The target is a DUF501 domain-containing protein from Thermotogota: MGDPRDEKIVGWQLGRKITNMRRVVFRCPYGYPVVIESFPIKDGKPFPTLYWLTCPHLRKEVSKLESQGYVKEFEEKLEREGKLREKMKKAHVEIIKKRAELLPEDHPFREILSKVGTGGIRDFTKLKCLHLHLADYLAGVKNPVGEMVWDLVERKFCEEKLCRAGEARE

The starting binder is a 118-residue nanobody: EVQLVESGGGLVQPGRSLTLSCAASGFTSKIFWMGWYRQAPGKQRELVAAIDGGSTVYADSVKGRFTISRDNAKNSIYLQMNSLRPEDTALYYCAARVNVGGVNELYWGQGTQVTVSS

The predicted pose of the binder on its target:
Amino acid sequence: MGDPRDEKIVGWQLGRKITNMRRVVFRCPYGYPVVIESFPIKDGKPFPTLYWLTCPHLRKEVSKLESQGYVKEFEEKLEREGKLREKMKKAHVEIIKKRAELLPEDHPFREILSKVGTGGIRDFTKLKCLHLHLADYLAGVKNPVGEMVWDLVERKFCEEKLCRAGEARE
Amino acid sequence: EVQLVESGGGLVQPGRSLTLSCAASGFTSKIFWMGWYRQAPGKQRELVAAIDGGSTVYADSVKGRFTISRDNAKNSIYLQMNSLRPEDTALYYCAARVNVGGVNELYWGQGTQVTVSS
């Protein structure tokens, strides 16, 4: 169970309540959440997304990269480059392992979630979105797409301290 | 292994300038960003400025007076503090967000004291 202050800010950042948040795993220089870790069960169902990008500024910057065609560009790069494909496979396997460690050893969702990588991806040459891979990378997973996305984002921090709006006085 | 060493603190008069330096060593991993934080007695540690290569951010109270910069060749950051005020008096810490062994952590230096007093 996460810090109530962080849960409130993350709810503001995403525009909805997050019922399966565990903790914040990456923060910006202002100290606000940027990536959270989620429990792999949500509302009684398997939940395959372990790490979420929550920073509104970074989500916007990454969405710009998606609109510029980088999902397709990076998928093509994965098809061309065997070294990159091997690194991506290792990143998915790491997520599978980390997710399983959050469940009891004999929990039936372990088997279900072992069949998909990060975000529920089955085909490791496909990306789904860039936000997912950046979140994994910032959480400490060696995700090569997440690294490329991080390197492409020029302005990594907001200048206006946007998440102040999500705070409540204690 | 990982070290952040601040220098350049001291006692100065209001309106004067001071430059802080932070040398980072022992980093063989990705540094996501570096920054300066400060803590006055009885207050919480607060961000002063951060830099990640080309992107900078500043606390509102120091904008226009302080400038953060980075020397990639020396793996160092600097804080140029102009027009110093008594309220800038604090212990100033260098910090770095670093991936070490697959874990992202915020590392801290030991701090350098800045005292602004007439």

Residues are numbered sequentially along each chain, not by an antibody scheme. All structures and binding effects here are computed predictions, not measurements.

The target site has an aromatic and hydrophobic stretch at F26, Y137, L138 and W150, and a loop surface at P29, Y30 and F157, beside charged E154, R155 and K156. From the binder's CDR1, F32 lies on the former and W33 on the latter. Framework Y37 and L47 meet target P29, CDR2 runs along target R155 to F157, and CDR3 reaches target F26. Each mutant is compared with its parent, the best design so far.

## Mutant 1: F32R+G102N

With F32R+G102N, affinity for the target will probably fall sharply. Binder R32 keeps target F26 and hydrogen-bonds to the Y137 backbone, but leaves L138 and W150. In CDR3, N102 gains a hydrogen bond to target K98, while binder K30 loses its salt bridge to target D151. Lost hydrophobic contact is a plausible cause, though this pair alone cannot separate the changes.

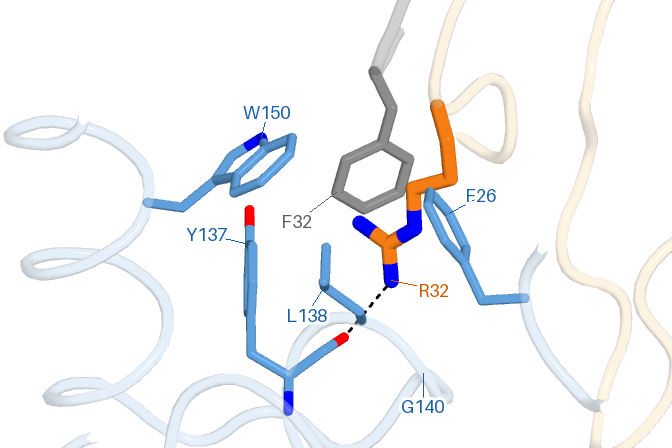
F32R, with the old side chain gray, the new one orange, and target F26, Y137, L138 and W150 blue. Dashes in these pictures mark polar contacts in a single prediction; the description keeps to bonds found in a majority of the models.

## Mutant 2: A50Y

The binder is changed by A50Y, and a large impairment of binding is predicted. In CDR2, A50 rests against target P29. Tyrosine keeps that contact and reaches target F157, also hydrogen-bonding to its backbone. However, binder D52 and V57 both lose F157, and V57 loses target Y30. The large ring seems to gain its contacts by displacing its neighbours.

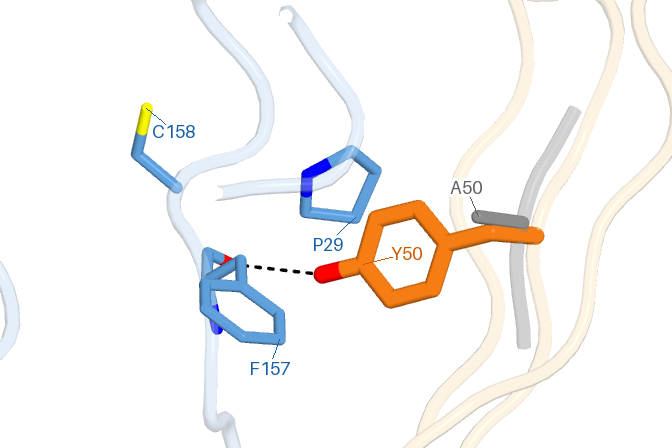
A50Y beside target P29, F157 and C158.

## Mutant 3: F32R

Predicted binding strength for F32R alone is far lower than for the parent. Arginine still touches target F26 and Y137 and bonds to the Y137 backbone, but again gives up L138 and W150. The salt bridge from binder K30 also goes. This change is damaging without G102N, probably because a charged, flexible chain covers a nonpolar patch poorly.

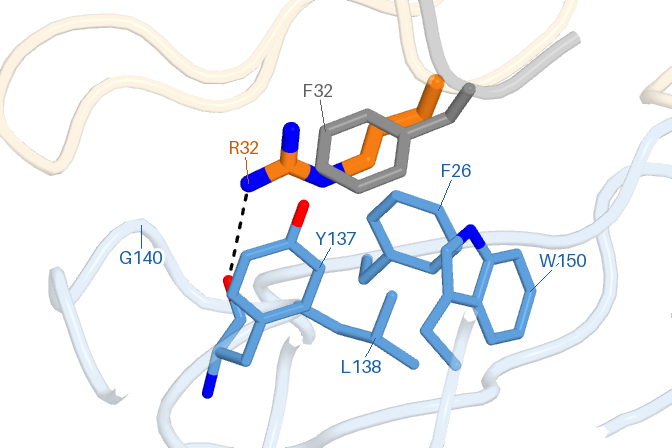
F32R among target F26, Y137, L138 and W150.

## Mutant 4: F32V+S55K

The pair F32V+S55K is predicted to underperform the parent by a wide margin. Of the phenylalanine's target partners, valine retains only W150, and binder W33 loses target C28. In CDR2, K55 lies against target R155 as serine does. Valine may be too small to span the patch, and lysine beside arginine may add repulsion, but neither effect is isolated.

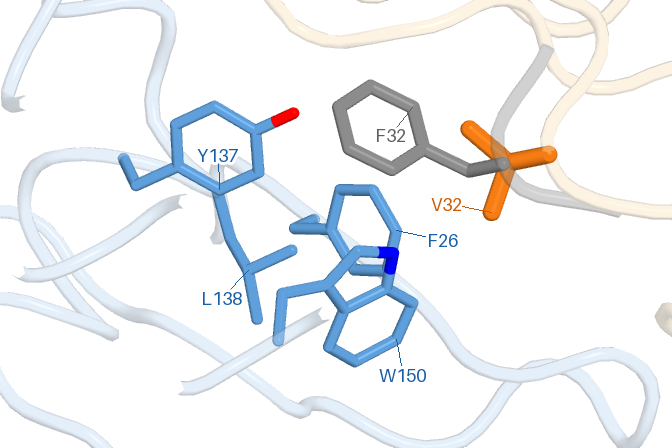
F32V with target F26, Y137, L138 and W150.

## Mutant 5: S55N

With S55N on the binder, computed affinity roughly matches the parent's. Asparagine preserves the contact with target R155, while binder V57 trades target Y30 for E159. Another small polar residue appears acceptable at this charged edge, but the change is not kept.

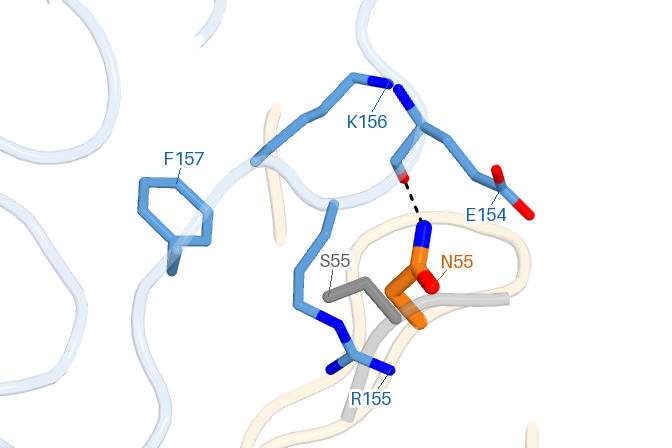
S55N near target E154, R155, K156 and F157.

## Mutant 6: S55L

In the S55L variant, the modelled association with the target is weaker than in the parent. Leucine keeps target R155 and adds contact with E154. Since asparagine is tolerated, the likely cost is placing a nonpolar group against charged residues that prefer water or polar partners.

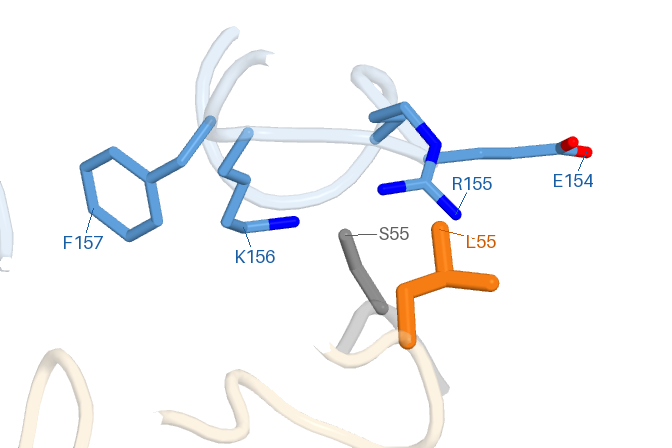
S55L near target E154, R155, K156 and F157.

## Mutant 7: K30T+N104S

With K30T+N104S, affinity is expected to increase. In CDR1, T30 gives up the salt bridge to target D151 and only grazes Y137. In CDR3, residue 104 leaves target F26, and the serine hydrogen-bonds to the L138 backbone and settles against A139, bonding to it backbone to backbone. Binder W33 now reaches target F26, while binder S55 and T56 gain hydrogen bonds to target E154 and R155, respectively.

A closer CDR3 fit may outweigh the lost salt bridge, although either change could be responsible. Both are carried forward in the new parent.

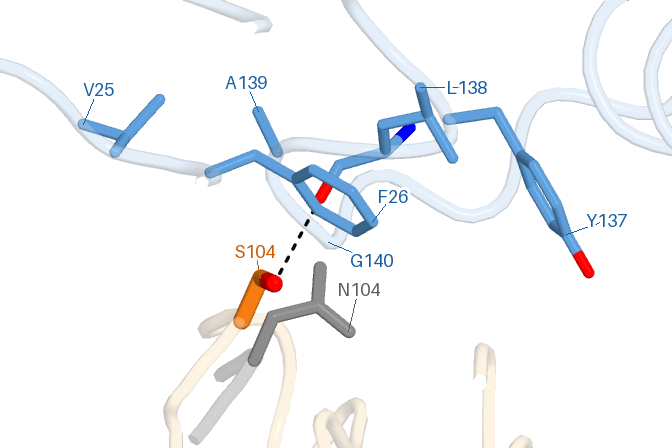
N104S with target F26, L138, A139 and G140.

## Mutant 8: W33V

The binder is changed by W33V, and predicted binding suffers badly. The parent's tryptophan spans target F26, C28, P29 and F157 and hydrogen-bonds to the R27 backbone. Valine reaches only F157, and the hydrogen bonds from binder S55 and T56 disappear. The broad indole appears to tie the two parts of the site together.

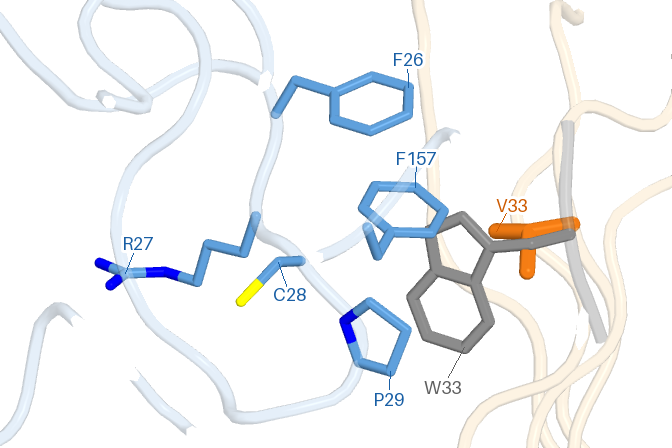
W33V against target F26, R27, C28, P29 and F157.

## Mutant 9: W33I

Modelled binding strength for W33I is far below the parent's. Isoleucine holds target F26 and F157 but loses C28, P29 and the bond to R27. Binder F32 also slips off target W150. As with valine, hydrophobicity seems insufficient without tryptophan's reach and ring NH donor.

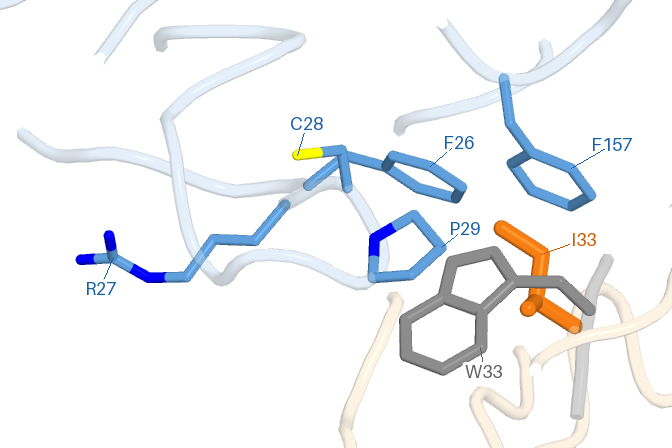
W33I against target F26, R27, C28, P29 and F157.

## Mutant 10: R97E+S104I

The pair R97E+S104I stands about level with the parent in predicted binding. In CDR3, E97 keeps target F26 and adds R27, including a hydrogen bond to its backbone. Binder I104 replaces serine's hydrogen bonds with packing across target F26, L138, A139 and G140, while binder N99 loses G140. Gains and losses may cancel, and neither change is kept.

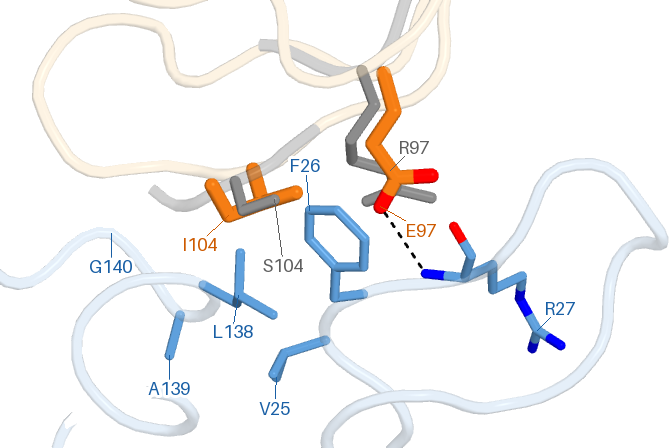
R97E+S104I with target F26, R27, L138, A139 and G140.

## Mutant 11: T30S

With T30S on the binder, computed affinity decreases relative to the parent. Serine forms a hydrogen bond to target Y137, which threonine only brushes, and binder D52 gains a salt bridge to target K156. Against that, binder W33 loses target F26 and binder T56 loses its bond to target R155. Threonine's methyl group may help position CDR1.

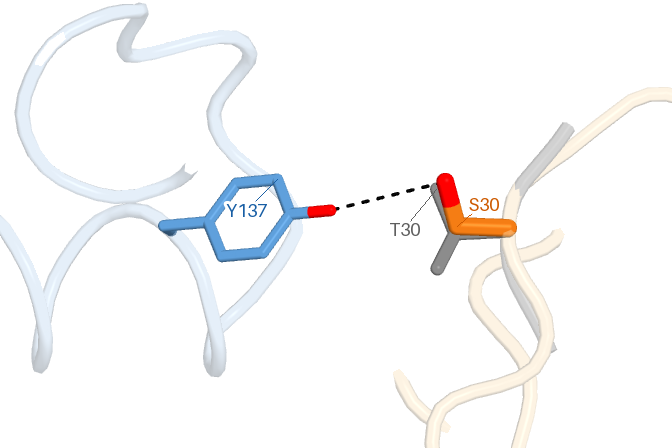
T30S beside target Y137.

## Mutant 12: T30F

In the T30F variant, the predicted hold on the target is weaker than in the parent. Like threonine, the ring scarcely meets target Y137, so its bulk buys no packing. Binder S55 loses its hydrogen bond to the target E154 backbone, but the contacts offer no clear explanation.

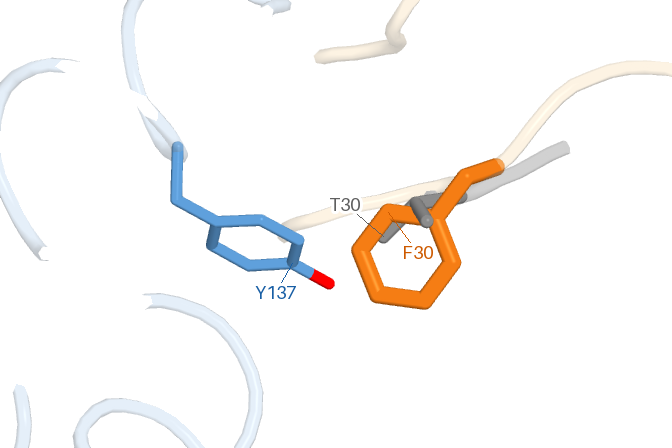
T30F beside target Y137.

## Mutant 13: R97Q

With R97Q, affinity is predicted to rise. Glutamine lies against target F26 just as arginine does, and binder S55 loses its bond to target E154, so the contacts do not explain the gain. Removing positive charge near target R27 might help. R97E also removes that charge, but S104I could be masking a benefit there. R97Q joins the parent.

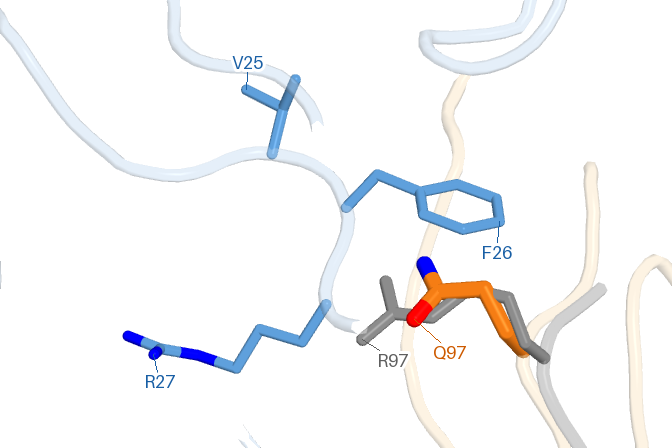
R97Q with target V25, F26 and R27.

## Mutant 14: D52S

The binder is changed by D52S, with little net effect expected on binding. This CDR2 position keeps target F157 but releases K156. Binder S55 shifts from target R155 to F157 and the K156 backbone, perhaps compensating, while binder F32 loses target W150. The acidic group seems dispensable, and the parent stays.

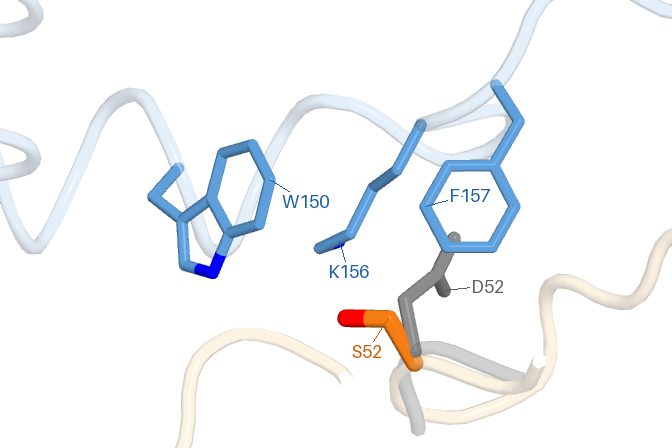
D52S near target W150, K156 and F157.

## Mutant 15: S29T+T30I

Predicted binding strength for S29T+T30I is about level with the parent's. Binder position 29 has no lasting target contact in either form, and I30 skims target Y137 as threonine does. Isoleucine and threonine are both beta-branched, unlike serine and phenylalanine, which suggests a role in loop shape at position 30. Neither change is retained.

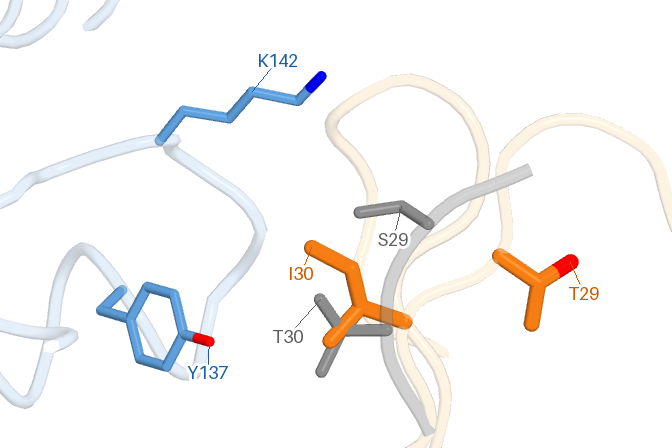
S29T+T30I near target Y137 and K142.

## Mutant 16: F32T+V57A

The pair F32T+V57A is computed to underperform the parent. Binder T32 keeps target F26 but loses Y137, L138 and W150. In CDR2, A57 sits against target F157, where valine makes only glancing contact. The result fits the other losses seen without the F32 ring, though the share due to V57A is unknown. The parent is unchanged.

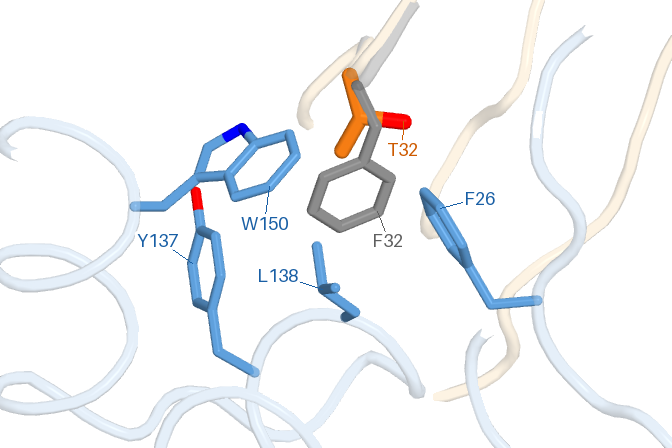
F32T with target F26, Y137, L138 and W150.

## Final design

The best design is mutant 13, carrying K30T+R97Q+N104S, with a confidently modelled interface and far better predicted binding than the start: EVQLVESGGGLVQPGRSLTLSCAASGFTSTIFWMGWYRQAPGKQRELVAAIDGGSTVYADSVKGRFTISRDNAKNSIYLQMNSLRPEDTALYYCAAQVNVGGVSELYWGQGTQVTVSS

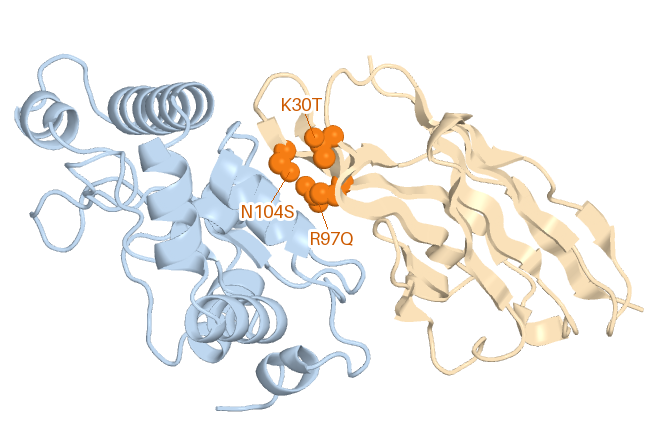
The final complex, with the target pale blue, the binder pale orange and the side chains changed by K30T+R97Q+N104S as orange spheres.

## What this target wants

The predictions favor an aromatic core in CDR1, with binder F32 over target F26, Y137, L138 and W150, and binder W33 reaching from target F26 to P29 and F157. Every mutant replacing either ring fares worse. Around target P29, where binder Y37 and L47 also sit, alanine at binder position 50 is much preferred to tyrosine.

Around that core, the predictions favor a binder with neutral glutamine at 97, a small polar residue at 55 and probably a beta-branched residue at 30. Serine at 104, bonded to the target backbone at L138 and A139, belongs to the favored combination but is not tested alone. Binder position 52 accepts aspartate or serine.

They argue against shrinking or charging the aromatic anchors, crowding position 50, and placing leucine at 55 beside the target's charged loop. Extra hydrogen bonds do not rescue predicted binding in the mutants that lose an anchor ring.